How does a binder grip a largely helical surface where greasy side chains and small residues lie among amides and charges? It has to cover the nonpolar parts without leaving polar groups short of partners. That is the problem this site on polyamine aminopropyltransferase from Bacillota poses for a nanobody.

Target sequence: MIQTEEFGNMLLLDGMVMTTEKDEFVYHEMIVYVPLYTHPNPQKVLVVGGGDGGTIREVLKHPSVTNVVQVKIDEKVVEYSKQHLPNIASEYSNPRVELSVGDGFMHILNSEDEYDVILVDSTEPVGPAANLFTKGFYAGISKALKENSIFVAQTDNPWFKGDLIRDAIHDTKEIFPIARLYTCNIPTYPSGLWTFTLGAKTHDPLDVNVSRFFDLDTKNYTPELHKASFVLPKFV

Starting nanobody: QVQLVESGGGLVQPRGSLRLSCAASGFTSDILLFSWYRQAPGKEREMVSTIIIENGRPNYSDSVKGRFTISRDNAKNTVYLHMNSLKPEDTAVYYCNAISKKSSPWGQGTQVTVSS

Modelled complex:
């Protein structure tokens, strides 16, 4: 944990920036609100990873959400985030949150027709997390999702991880009838440009009805930015 | 379009070993992942082990890690579950599951009974 003058406390994992207090809202709002406002009535949400609590915090702001399940292998990031990033980790004690210690890959394979939205807010695809970026896993996600439901996974930056992104979107297109790539700008992440891969069974994020948007107190997400985030640079 | 047939179940003594087989037929080229599940009487079905086709990586539930091994014979489209150090709590009907692009078929199940 590093304290900075411009970004506040900074969480690092193995020397890599995972979260800062100043810019974390960009990532957390975009991974959460794009799928939640695409889904007409998201009630049960699964978060794989997200140990800093920012994803949970933003999910709970959606008034339709009744249950959030978070699956983590290791509680240490949660403990450190509660201690050093309390504004990010503010919702871990919320009664709608169920924290499950375990392997997110195994949890998803053990689920069927259970979730309205699945958010894969994992670290880089190395070691155990490499399983979270396979076609078989995306098919497992499809099984774990209810009818008409949506998943999003963070898929890193296009400057250095172009192969991972191409494989993720290709594999998602083979499993889901709707597969889209969208981006956001996060100053402290490598290259500053970050991607998300979305798979949906029915509801296209490009066809959202703005009348379904709740007036949330957001810092980054707007209905206009939702749609604009799918406009990609040519090299992506 | 994919059919799965389990075999190899039976009665075994505690600390014994058994090998379950799951033979896949039909459009097996579409299979992305094989899993073994089990269901004990009065309990929900739980995942035991899985193997990802594209990278061959096995995964295990905590209850069987170190005791069970999943493997695959690509030439025969067959997945195995090698069960060692069996305990009475391993008694269940064991099901093979495959996940493909379009479906997630199940086998009929094979009974494993570990008796004292």
């Amino acid at each position: 944990m590093i304290q900075t003058e411009e970004f506040g406390n900074m969480l690092l994992l193995d020397g890599m920036v995972m979260t800062t207090e100043k810019d974390e809202f960009v990532y957390h709002e975009m991974i959460v609100y794009v799928p939640l406002y695409t889904h007409p009535n998201p009630q049960k949400v699964l978060v794989v990873g997200g140990g800093d609590g920012g994803t949970i915090r933003e999910v709970l702001k959606h008034p339709s959400v009744t249950n959030v399940v978070q699956v983590k292998i290791d509680e240490k990031v949660v403990e450190y985030s509660k201690q050093h990033l309390p504004n990010i980790a503010s919702e871990y004690s919320n009664p709608r949150v169920e924290l499950s210690v375990g392997d997110g890959f195994m949890h998803i394979l053990n689920s069927e027709d259970e979730y309205d939205v699945i958010l894969v807010d994992s670290t880089e695809p190395v070691g155990p997390a490499a399983n979270l970026f396979t076609k078989g896993f995306y098919a497992g996600i499809s099984k774990a999702l209810k009818e008409n439901s949506i998943f999003v996974a963070q898929t890193d930056n296009p400057w250095f991880k172009g192969d991972l992104i191409r494989d993720a979107i290709h594999d998602t297109k083979e499993i889901f009838p709707i597969a889209r790539l969208y981006t956001c700008n996060i100053p402290t992440y490598p290259s500053g440009l970050w991607t998300f891969t979305l798979g949906a069974k029915t509801h296209d994020p490009l066809d959202v009805n703005v009348s379904r948007f709740f007036d949330l107190d957001t810092k980054n997400y707007t209905p206009e930015l939702h749609k604009a985030s799918f406009v990609l640079p040519k090299f992506v | 379009q994919v059919q799965l047939v389990e075999s190899g179940g039976g009665l075994v003594q505690p600390r014994g070993s058994l090998r379950l087989s799951c033979a896949a037929s039909g459009f097996t080229s579409d299979i992305l992942l094989f899993s073994w599940y089990r269901q004990a009487p009065g309990k929900e079905r739980e995942m035991v082990s899985t193997i990802i086709i594209e990278n061959g990586r096995p995964n295990y539930s905590d209850s069987v890690k170190g005791r069970f091994t999943i493997s695959r014979d690509n030439a025969k489209n067959t997945v195995y579950l090698h069960m060692n150090s069996l305990k009475p709590e391993d008694t269940a009907v064991y099901y093979c599951n495959a996940i493909s692009k379009k479906s997630s078929p199940w086998g009929q199940g094979t009974q494993v009974t570990v008796s004292s």

All structures and outcomes here are computed predictions, untested by experiment. Residues are numbered sequentially along each chain, not by an antibody scheme. Each candidate is made from, and compared with, the best design so far, called the parent sequence.

Does L32R, in CDR1, make the nanobody stick better to the target?

Prediction: No, it makes predicted binding far worse. Binder Leu32 rests against target Lys135 and Gly136, and with arginine the nanobody has no reliable placement. A positive charge beside that lysine may be the cause.

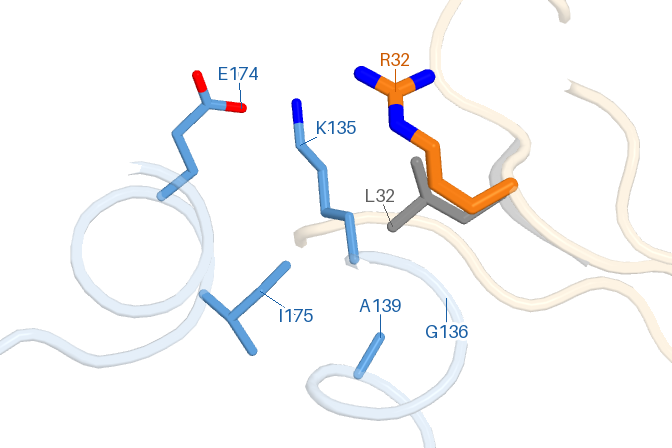
L32R laid onto the parent's pose, with the old side chain gray, the new one orange, and target residues including Lys135 and Gly136 blue. In every panel, a dashed line is a polar contact in that particular model; the text follows the consensus of the predictions, so the two can differ.

Does pairing L32Y with the CDR3 edit S104A tend to improve or spoil binding?

Prediction: It tends to spoil it. The tyrosine gives up target Gly136, reaches Ala139 and Ile175, and hydrogen-bonds to Glu174. Binder Lys101 loses its salt bridge to that glutamate and its contact with target Ile175, so the ring may displace a useful neighbor. Binder position 104 only grazes target Lys143 either way, though the edits are not separated.

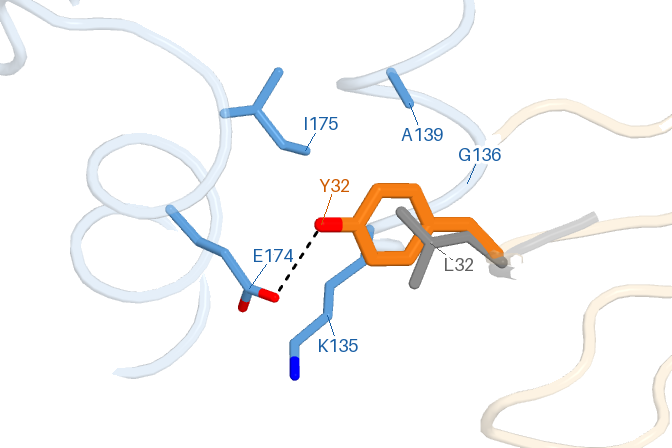
L32Y near target Lys135, Glu174 and Ile175.

With L32V and the CDR2 edit I52S, is binding less or more avid than in the parent sequence?

Prediction: Far less avid. Valine keeps target Lys135 but loses Gly136, while serine gives up isoleucine's contacts with target Phe105, Asn131 and Thr134. Binder Leu33 and Glu54 also lose contacts, suggesting that shortening both side chains loosens the surrounding interface.

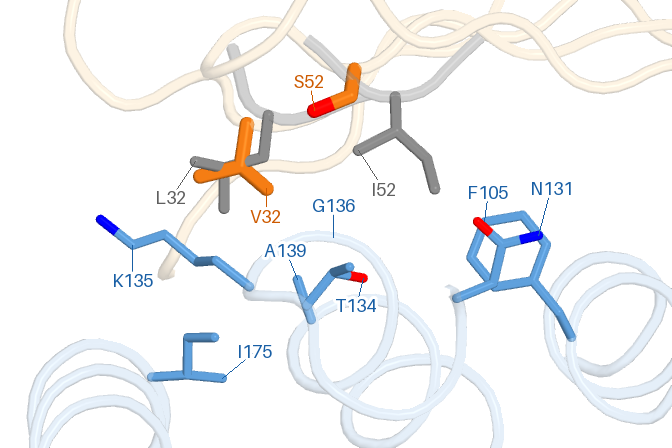
L32V and I52S with target Phe105, Thr134, Lys135 and Gly136.

Would you class R57Y, in CDR2, as affinity-enhancing, affinity-reducing or neutral?

Prediction: Neutral. Tyrosine lies against target Asn131 as arginine does, but drops the hydrogen bond to the backbone of target Gly127. That bond appears dispensable, and the parent sequence stays.

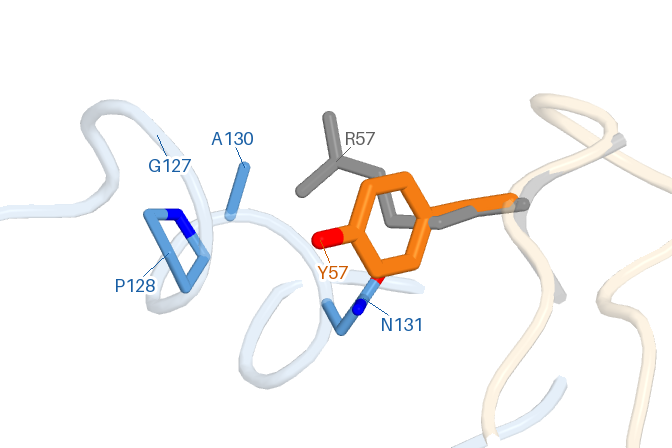
R57Y beside target Gly127 and Asn131.

If the parent sequence acquires E54Q in CDR2, which way does binding move?

Prediction: Probably nowhere. Glutamine preserves the contact with target Thr134 and the hydrogen bond to the Lys135 backbone. It removes a negative charge near target Asp171, and binder Arg57 gains a hydrogen bond to target Asn131, yet no clear benefit follows and the edit is not kept.

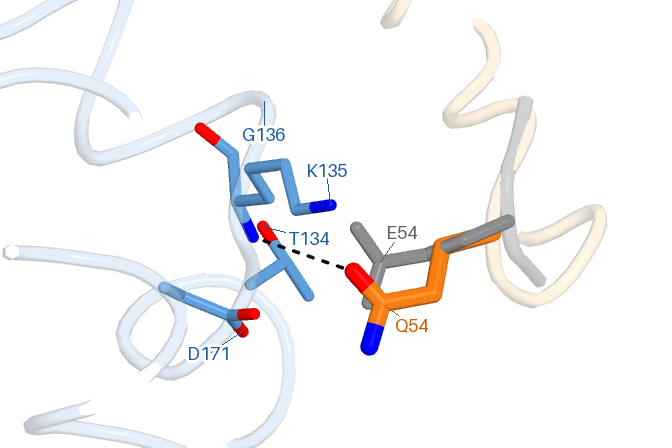
E54Q near target Thr134, Lys135 and Asp171.

Where does the L32T candidate stand relative to the parent sequence?

Prediction: Behind it. Threonine touches target Lys135 but not Gly136, and binder Lys101 slips off target Ile175. Although binder Arg57 gains a hydrogen bond to target Asn131, a short, polar side chain seems a poor substitute for leucine.

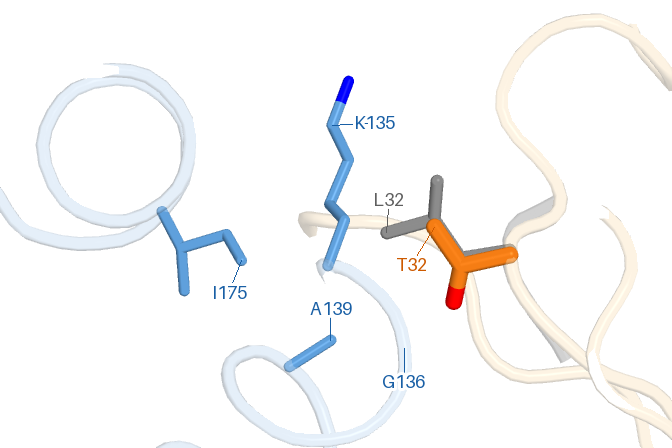
L32T with target Lys135, Gly136 and Ile175.

Does S100L, in CDR3, help the nanobody hold the target?

Prediction: Yes, modelled binding improves, and S100L joins the parent sequence. Serine and leucine both merely brush target Ala139, so direct contact does not explain the gain. Binder Leu33 picks up target Phe105, binder Lys101 no longer sits near the like-charged target Lys135, and binder Arg57 loses its bond to the target backbone. The effect may be indirect, through loop shape.

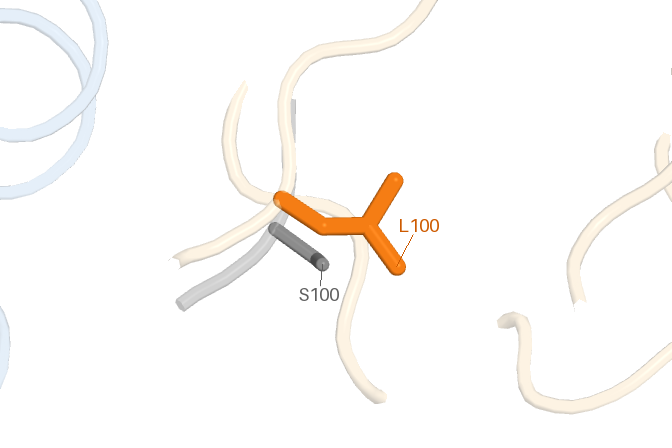
S100L, with no target residue close enough to be drawn.

On this new parent sequence, does R57Y tend to improve or spoil binding?

Prediction: It seems to do neither, and is not kept. Arginine now only skims target Gly127, Ala130 and Asn131, whereas tyrosine settles against Asn131. Binder Lys101 gains packing against target Glu174, while binder Leu33 loses target Phe105.

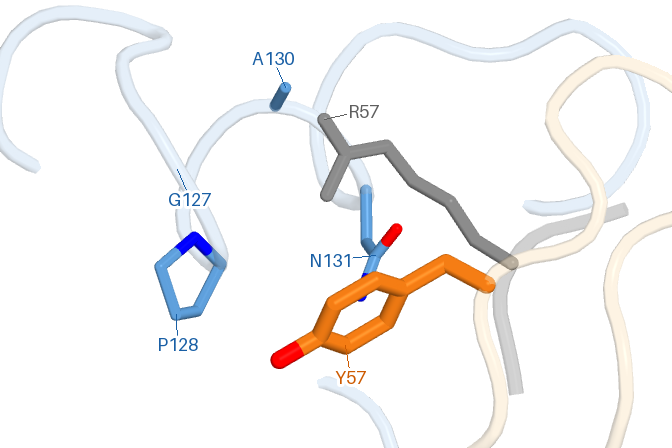
R57Y near target Gly127, Ala130 and Asn131.

Does a candidate with T50I and I52R, both in CDR2, bind less or more avidly?

Prediction: Far less avidly. In the parent sequence, Thr50 meets target Phe105 and Leu109, and binder Ile52 shares that phenylalanine. The candidate yields no trustworthy bound arrangement. Extra bulk or positive charge may disrupt this patch, but neither edit can be blamed alone.

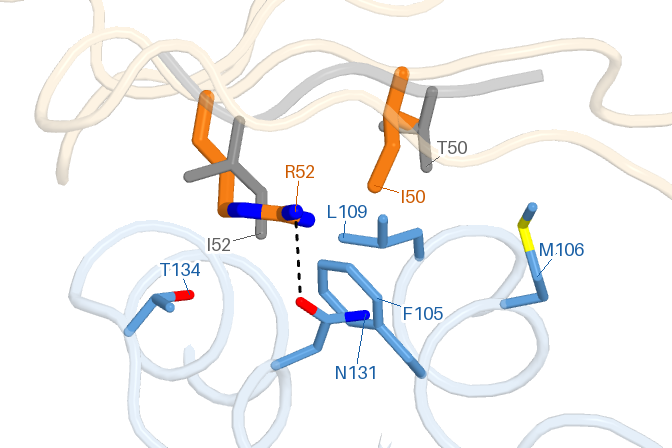
T50I and I52R with target Phe105, Leu109 and Thr134.

Is R57V affinity-enhancing, affinity-reducing or neutral?

Prediction: Neutral, so the parent sequence stands. Valine replaces arginine's glancing contacts with packing against target Asn131, while binder Leu33 loses target Phe105. Charged, aromatic and small branched side chains all fare alike here, suggesting an undemanding position.

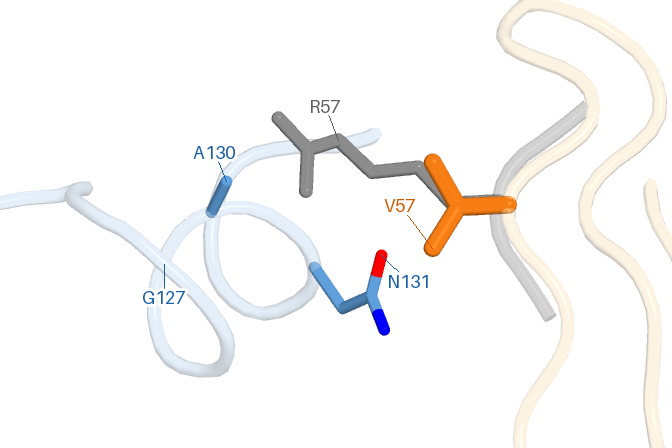
R57V beside target Gly127, Ala130 and Asn131.

Suppose the parent sequence takes on L32I: in which direction does binding go?

Prediction: Downward, most likely. Isoleucine keeps target Lys135 but trades Gly136 for Ala139. Binder Leu33 loses target Phe105 and binder Ile52 loses target Asn131, and gains at binder Tyr37 and Lys101 do not compensate. Since isoleucine is leucine's isomer, shape seems to matter beyond greasiness.

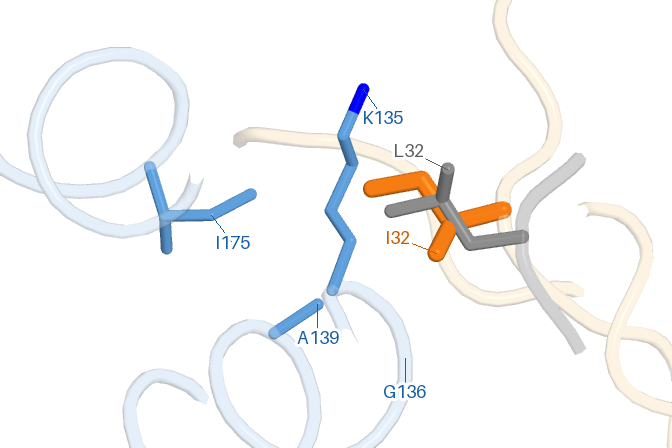
L32I with target Lys135, Gly136 and Ala139.

Where does a candidate with both L32W and L33K in CDR1 stand?

Prediction: Far behind the parent sequence. The two leucines cover target Lys135, Gly136, Phe105 and Leu109, and their replacements leave the docking uncertain. Tryptophan may be too large, and lysine would be costly to bury against nonpolar residues, but their effects cannot be told apart.

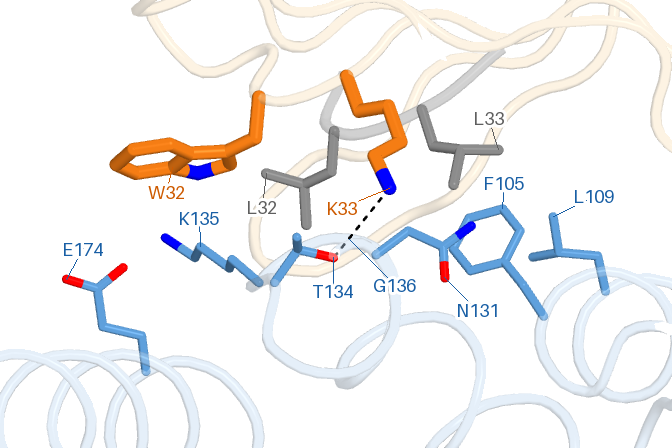
L32W and L33K near target Phe105, Leu109, Lys135 and Gly136.

Do I52D and N59S, together in CDR2, make the nanobody stick better?

Prediction: Yes, computed binding improves, and both are carried forward. Aspartate only grazes target Thr134, giving up isoleucine's broader packing. Serine keeps target Phe105, loses Met106, and hydrogen-bonds to Asn131 instead of Asp103. Binder Leu33 shifts from target Phe105 to Gly136, and binder Lys101 gains packing against target Glu174. These contacts do not clearly explain the gain or credit either edit.

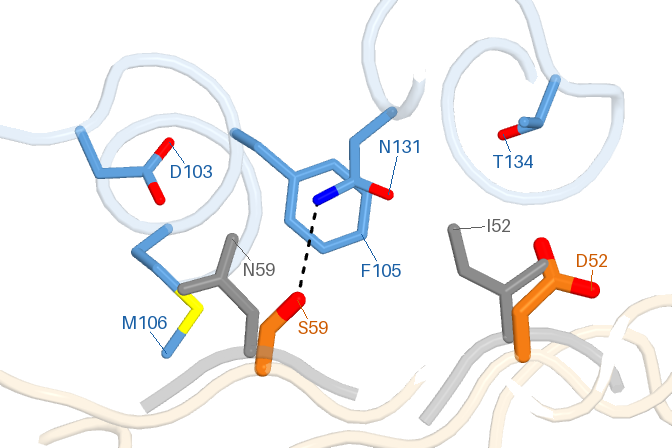
I52D and N59S with target Asp103, Phe105, Asn131 and Thr134.

Is I53F, in CDR2, likely to improve or spoil binding?

Prediction: Apparently neither, and it is left out. Neither isoleucine nor phenylalanine makes lasting contact with the target, so the ring presumably has nothing to grip.

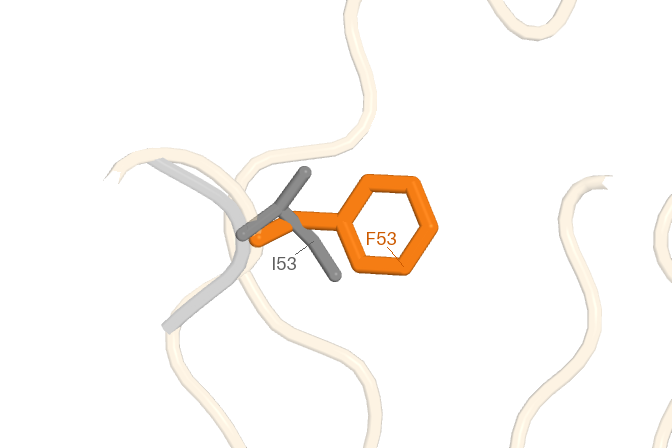
I53F, with no target residue near enough to be shown.

Does the L33V candidate bind less or more avidly than the parent sequence?

Prediction: More avidly, and the edit is kept. The shorter CDR1 side chain retains target Gly136 and exchanges Leu109 for Phe105. Binder Asp52 now meets target Phe105 and hydrogen-bonds to Thr134, perhaps because valine lets CDR2 settle closer. The gain comes despite lost hydrogen bonds at binder Met47 and Arg57, and binder Ser59 leaving target Phe105.

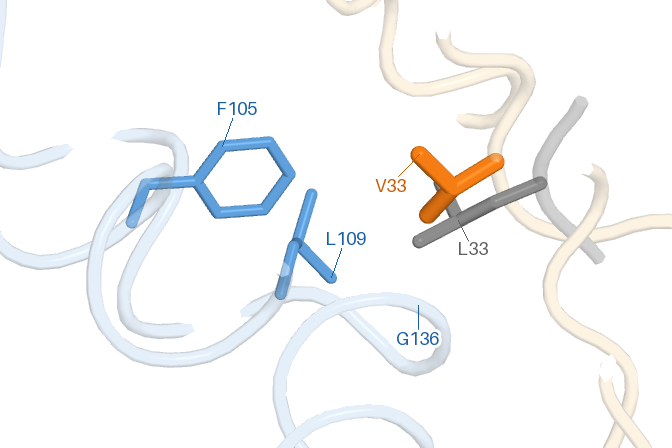
L33V with target Phe105, Leu109 and Gly136.

The best design overall carries L33V, I52D, N59S and S100L. It is predicted to bind far better than the starting nanobody, with a confidently modelled interface.

Final sequence: QVQLVESGGGLVQPRGSLRLSCAASGFTSDILVFSWYRQAPGKEREMVSTIDIENGRPSYSDSVKGRFTISRDNAKNTVYLHMNSLKPEDTAVYYCNAILKKSSPWGQGTQVTVSS

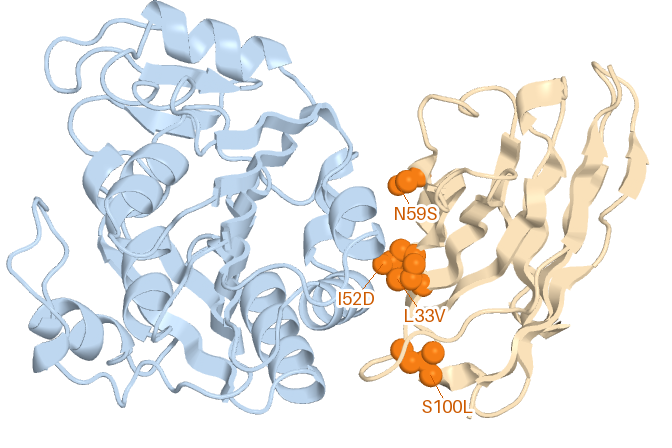
The final complex, with the target pale blue, the binder pale orange, and side chains that differ from the start as orange spheres.

What, then, does this target want? The predictions favor compact, largely nonpolar cover for its Phe105, Met106 and Leu109, supplied by binder Val33, Met47, Thr50 and Ile99. At binder position 32 they favor leucine against target Lys135 and Gly136, since every replacement tried, alone or paired, fares worse.

Around this core, the modelled contacts are polar. Binder Asp52 and Ser59, favored as a pair, hydrogen-bond to target Thr134 and Asp103, and binder Asn55 to target Asn131. Binder Tyr37 and Glu54 bond to the target backbone, and binder Lys101 forms a salt bridge with target Glu174. Leucine is favored at binder position 100 despite little direct contact, while positions 53, 54 and 57 tolerate the edits tried. The predictions argue against shortening binder positions 32 and 52 together, and against edits that bring bulk and positive charge to positions 32, 33 or 52.